Target, a DUF3617 family protein from Devosia: MKFLPLLAGLLLASPAAAQGTDPHTVLTLRGECQALAAGSEDLIDICAGEIMQVIYTDHRMELAIWTDSPSGRFLVFSGPATEDEAGLAQQIDLVIDGQDGSGNNNVDRAATGQCTLNGNPSEGPVQFTCEATDDAGNGYRFAFLTDGGVPENMLD

Starting nanobody binder, numbered sequentially: QVQLVESGGGLVQAGGSLRLSCAASERTFRLSNVGWFRQAPGKEREFVAAIRLFDGSTDYADSVKGRFTISRDNNKNTISLQMNSLKPEDTAVYYCAAQGLYGRGVKLEDMDHWGQGTQVTVSS

Modelled complex:
């Protein structure tokens, strides 16, 4: 039966994606970019100082990092995250390199890496430190100190 | 994929008001910049209004400033366009549009998802 593999693939994609796609917390954060690099590109001079932290109901985190480029280029570090009393750690398994108007044409690459946060952004300035390598061998780096402003959960 | 459905169009006399609504099929809609665009017969689709996710800031076309107000209700997964002091030149099909996740632009070319449109007709 030549449809059994397709049905199995559909089941794995559909149920898991639907259960894990609801955002639970969406914080917008401002601060100082200390490093932003993607492959051979050093992007520090166009780092916008504005990021979005999204945590989903399945504990997946996405960290969207905006630039001031005319194309509206952004990076997303995505992967499961765990929290303890010292902060939060994300195990990056996906990097998205996108821009305005490129919804179906973003460059999505499997990756390995980590983001760490040394505190809770709602309680004061927090240091984000991220490194990753994608499946093409491109390296990524992000370092960011939040300004300590009160973040808003954009879902409220 | 995100589905957007507009409602609230109709026929109204000049000087009147209408409220358009746009409902989204997915909760990730809350992670997108959204806007209203319109297309009059024989003309190109044009920007009307947008609201940005990051800070809730709004932009309006010069032709509608002071008359139209865009708003978002995240609890209902909707955006609205309140249109006051309507003129015959506001007659068009009005489209709701949204960017893909994490985009920050609000221009026509930045929009990834479009509704099917709702007709607004303003009689003199």

All structures and outcomes here are computed rather than measured, so every verdict on binding is a prediction from a modeled interface.

## Trial 1

Is predicted binding diminished by Glu109Phe in the binder's CDR3? Yes, greatly. Glu109 only grazes target Gly101, yet with a hydrophobic ring replacing its charge, the binder has no reliable modeled placement. So faint a contact does not explain the loss.

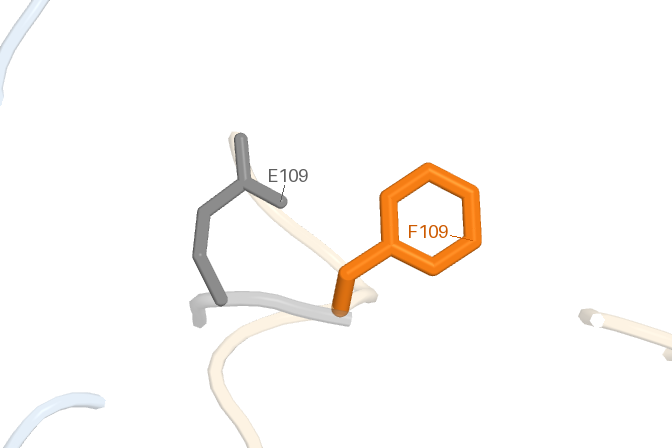
Glu109Phe, with the old side chain gray and the new one orange; target residues, blue in these close-ups, are too distant to appear here. Throughout, dashed lines are the polar contacts of just the one model drawn; a bond that most other predictions lack is treated as absent in the text.

## Trial 2

Is the variant with Leu53Asn in CDR2 and Tyr102Leu in CDR3 predicted to bind more strongly? No, it appears to bind far more weakly, with no convincing docking. In the parent sequence, Leu53 lies against target Met52 and Met154. Tyr102 rests on target Met52, Val54, Glu62, Ala64, Phe74 and Val76, hydrogen bonds to Glu62, and makes a backbone hydrogen bond with Trp66.

Polar asparagine is a poor match for methionines, and leucine lacks tyrosine's ring and hydroxyl. Either edit could be responsible.

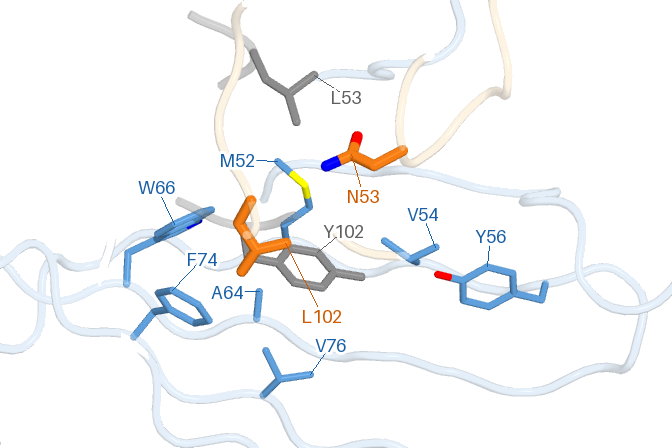
Tyr102Leu and Leu53Asn, with target residues including Met52, Val54, Trp66 and Phe74.

## Trial 3

Does Tyr102Trp render the binder less effective in the model? Yes, far less, and no dependable complex forms. Tryptophan is still aromatic, but it is bulkier and has no hydroxyl to offer target Glu62. This mostly hydrophobic site seems to need tyrosine's particular shape and polar tip.

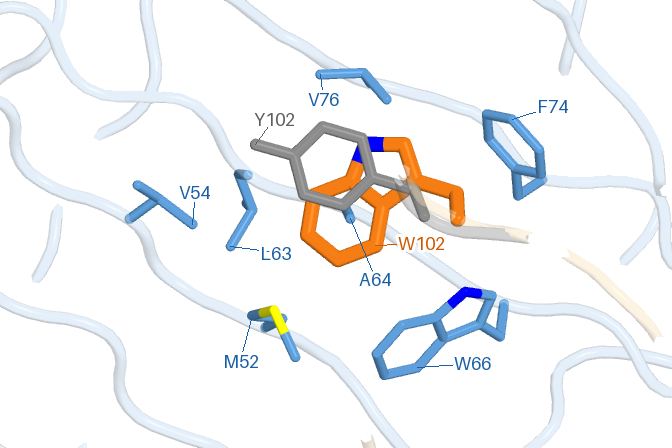
Tyr102Trp laid onto the parent's pose, with target Met52, Val54, Ala64, Trp66 and Phe74.

## Trial 4

Do Arg30Lys in CDR1 and Tyr102Ile undermine the parent sequence's predicted binding? Yes, severely, leaving its placement uncertain. Binder Arg30 leans on target Leu155, and lysine preserves its charge and much of its length. Isoleucine gives up the ring and hydroxyl at 102, making it the likelier cause, though this trial cannot separate the two.

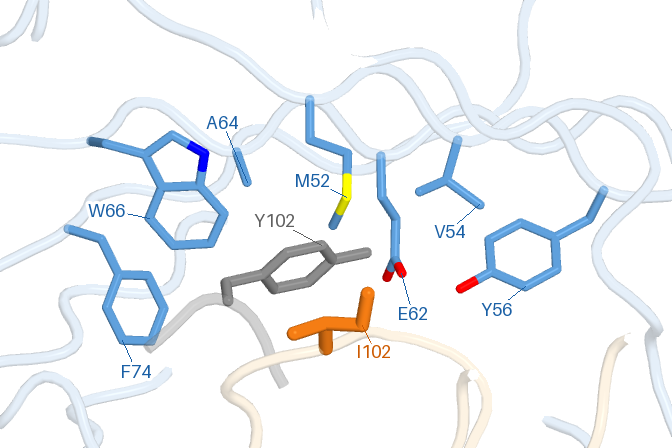
Tyr102Ile, with target residues including Met52, Val54, Glu62 and Trp66.

## Trial 5

Does Gly105Ser in CDR3 affect predicted binding? It seems to: binding improves. Gly105 meets target Asp100 through a backbone hydrogen bond, whereas serine packs against that residue. A small polar side chain plausibly adds contact beside the acid without crowding it. Gly105Ser joins the parent sequence.

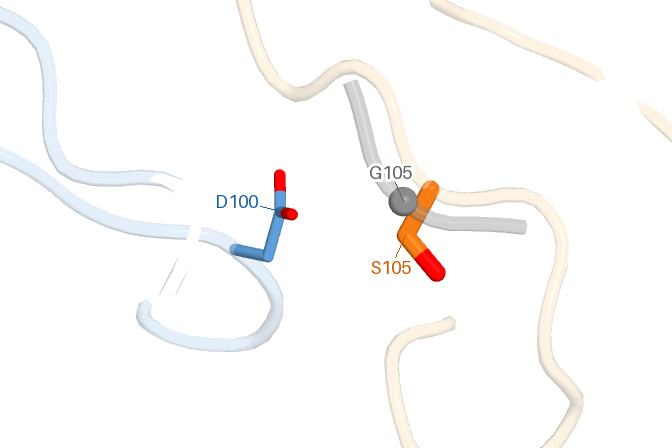
Gly105Ser beside target Asp100.

## Trial 6

How do Arg27Lys in CDR1 and Gly103His in CDR3 rate together? Very harmful to binding, the model suggests. Arg27 forms a salt bridge with target Asp22, while lysine finds no lasting contact. Binder Gly103 only brushes target Phe74 and Asp100; histidine presses on both and hydrogen bonds to Asp100.

The binder shifts, gaining hydrogen bonds along target residues 100–102, but its Leu31 leaves target Val54, Leu53 leaves Met52, and Phe54 loses a backbone hydrogen bond to Thr28. The new polar contacts apparently cannot repay those losses.

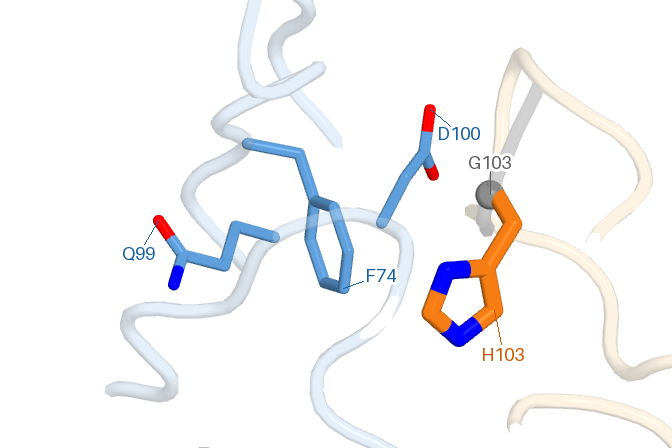
Gly103His with target Phe74, Gln99 and Asp100.

## Trial 7

Is modeled binding diminished by Arg30Ser with Gly103His? Yes, sharply. Serine gives up arginine's contact with target Leu155, while histidine again engages target Phe74 and Asp100. Binder Leu31 and Phe54 suffer the same losses as before, and binder Gln99 loses its hydrogen bond to target Asp100. The repetition casts suspicion on histidine.

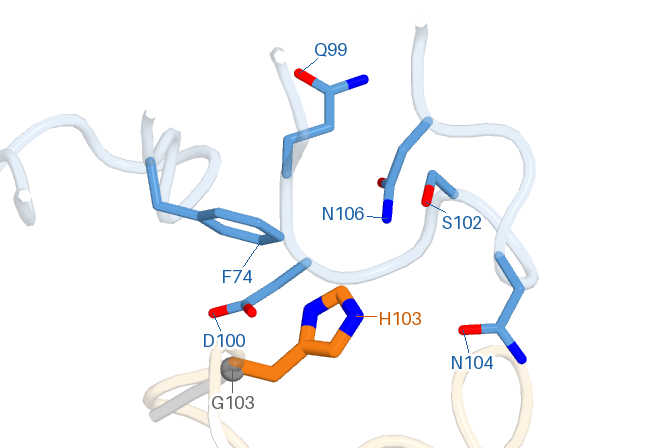
Gly103His with target residues including Phe74, Asp100 and Asn104.

## Trial 8

Is the Gly103Thr variant predicted to bind more strongly? No, it appears to bind more weakly. Threonine packs against target Asp100, which glycine only skims, but binder Gln99 loses its hydrogen bond there. This lone edit suggests that even a modest side chain at 103 disturbs neighboring contacts.

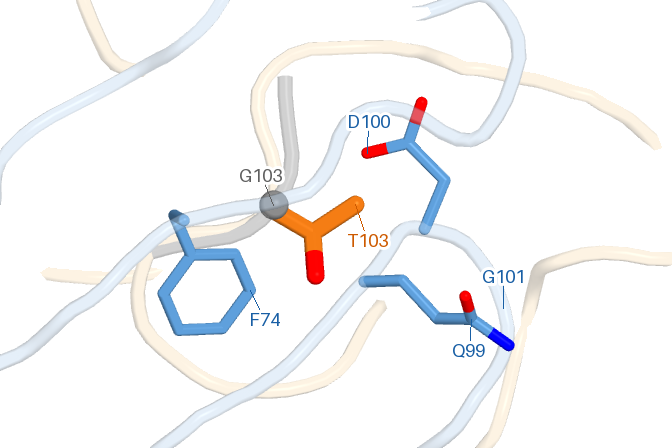
Gly103Thr with target Phe74, Gln99, Asp100 and Gly101.

## Trial 9

Do Thr58Arg in CDR2 and Gly103His make the binder less effective? Yes, it is predicted to be less effective. Neither threonine nor arginine at 58 makes sustained contact. Histidine lies against target Phe74 and Asp100, hydrogen bonding to Asp100 and Asn104. The binder shifts and CDR3 gains contacts, but in CDR1, Arg27 parts from target Asp22 and Leu31 from Val54. Bulk at 103 again seems costly elsewhere.

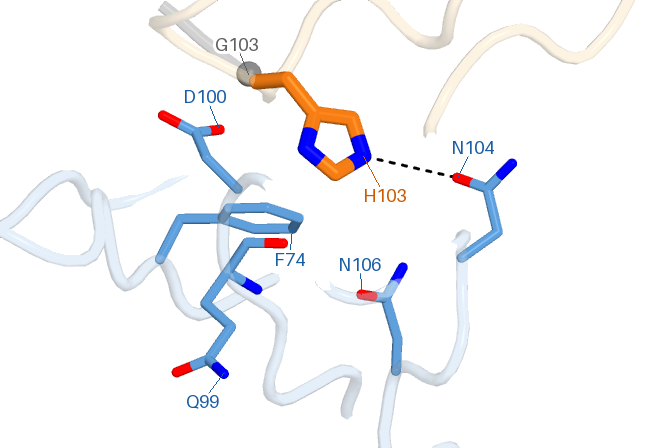
Gly103His with target residues including Phe74, Asp100 and Asn104.

## Trial 10

Do Arg30Ser and Thr58Arg together undermine what the parent sequence does well? No, they are predicted to build on it. Ser30 only grazes target Pro23 and Leu155, and Arg58 still has no steady partner. Binder Tyr102 gains packing against target Trp66, although Arg27's salt bridge and Phe54's backbone hydrogen bond disappear.

The contacts do not clearly explain the gain or credit either edit. Both are carried forward, and their success further implicates histidine in trials 7 and 9.

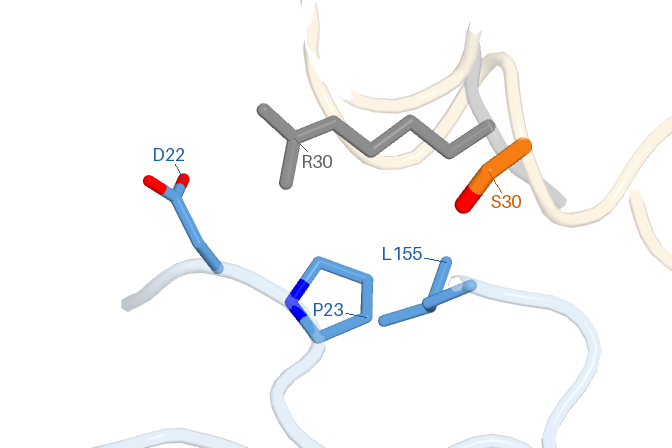
Arg30Ser with target Asp22, Pro23 and Leu155.

## Trial 11

Do Asp55Ser in CDR2 and Gly100Tyr in CDR3 affect predicted binding? They seem to: it weakens drastically, with no trustworthy docking. Binder Asp55 lightly touches target Arg30 and Met154, and binder Gly100 has no regular contact. Serine may forfeit a charge attraction, or tyrosine may distort the loop leading to Tyr102; the contacts cannot decide.

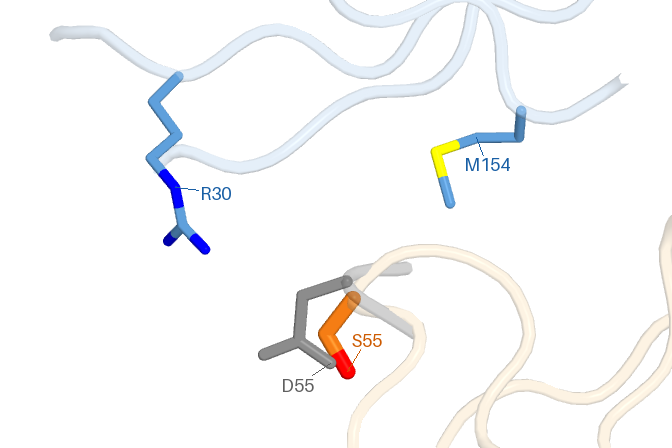
Asp55Ser laid onto the parent's pose, with target Arg30 and Met154.

## Trial 12

How does Tyr102Ile rate on its own? Very harmful, by prediction, and the binder finds no clear placement. Branched isoleucine probably cannot reproduce tyrosine's broad packing, which now includes target Trp66, and its side chain cannot hydrogen bond to Glu62. This edit could account for trial 4 by itself.

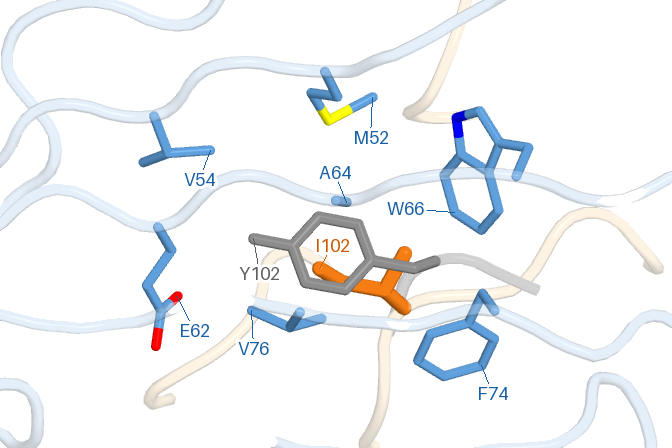
Tyr102Ile with target residues including Val54, Glu62, Trp66 and Phe74.

## Trial 13

Is predicted binding diminished by Arg104Tyr in CDR3? Yes, greatly, and no credible complex emerges. Arg104 forms a salt bridge with target Glu50, lies against Trp66, and makes a backbone hydrogen bond to Asp100. Tyrosine might pack against tryptophan, but it lacks the positive charge this acidic neighborhood seems to favor.

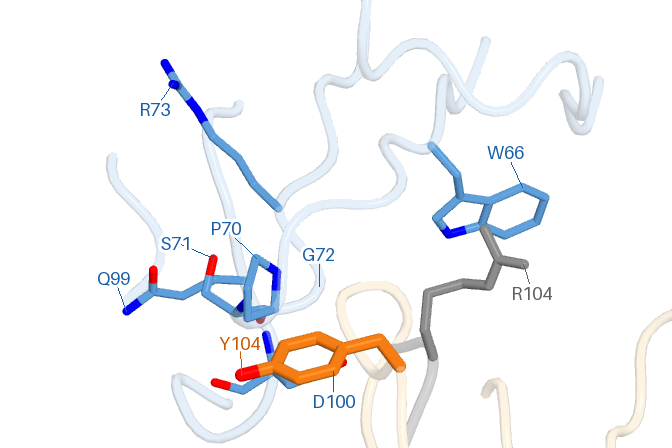
Arg104Tyr laid onto the parent's pose, with target residues including Trp66, Arg73 and Asp100.

## Trial 14

Is the variant with Arg27Lys and the CDR3 edit Asp112Ser predicted to bind more strongly? Yes, it appears to. Lysine keeps arginine's packing against target Asp22. Asp112 hydrogen bonds to the backbone of target Gly103, which serine only brushes. Removing a negative charge may help against this acidic target, but neither edit is tested alone and the contacts do not explain the gain. Both enter the parent sequence.

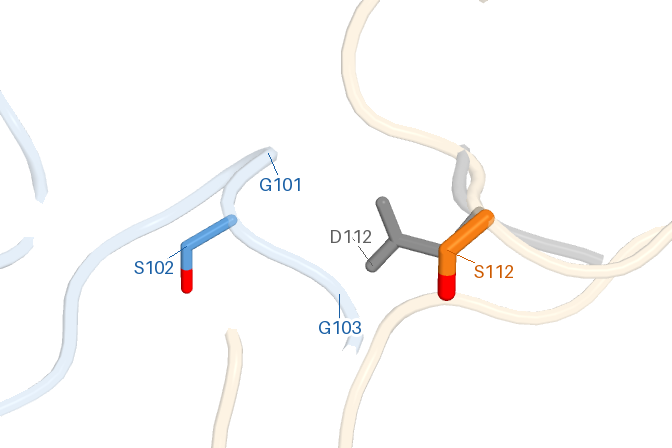
Asp112Ser with target Gly101, Ser102 and Gly103.

## Trial 15

Do Gly103His and Ser105Gly render the binder less effective? Yes, the model finds it less effective. Histidine rests on target Phe74 and hydrogen bonds to Asn106 and the backbone of target Gln99. Gly105 keeps serine's backbone hydrogen bond to target Asp100 but not its packing, and binder Asp110 loses contact with target Gly101. Both edits may contribute, since one adds bulk at 103 and the other reverses an earlier gain.

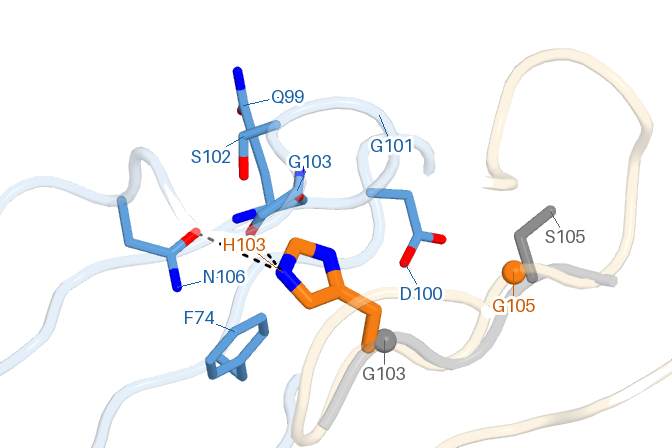
Gly103His and Ser105Gly, with target residues including Phe74, Gln99, Asp100 and Asn106.

## What the target wants

The best design comes from trial 14 and carries Arg27Lys, Arg30Ser, Thr58Arg, Gly105Ser and Asp112Ser. It is predicted to bind far better than the starting design, with a confidently modeled interface.

Final sequence: QVQLVESGGGLVQAGGSLRLSCAASEKTFSLSNVGWFRQAPGKEREFVAAIRLFDGSRDYADSVKGRFTISRDNNKNTISLQMNSLKPEDTAVYYCAAQGLYGRSVKLEDMSHWGQGTQVTVSS

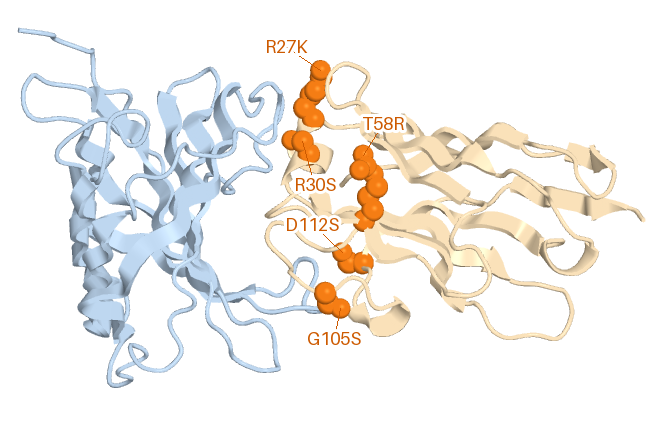
The final complex, with the target pale blue, the binder pale orange and the changed side chains as orange spheres.

The predictions favor a binder anchored by CDR3. Position 102 needs tyrosine, with its ring on the target's hydrophobic strand surface and its hydroxyl available to Glu62. Position 104 suits arginine, which reaches target Glu50 and Trp66. Around target Asp100, the models prefer glycine at 103 and a small serine at 105, with binder Gln99 supplying a hydrogen bond.

Hydrophobic side chains support this core: binder Leu31 on target Pro23, Val26 and Val54, Leu53 on Met52, and Phe54 on Thr28, Arg30, Glu50 and Trp66. None of these is tested alone. Binder positions 27, 30, 58 and 112 appear more tolerant.

The predictions argue against replacing Tyr102 or Arg104, putting phenylalanine at 109, or combining Asp55Ser with Gly100Tyr. They also disfavor enlarging binder Gly103, where each added contact comes with a loss elsewhere.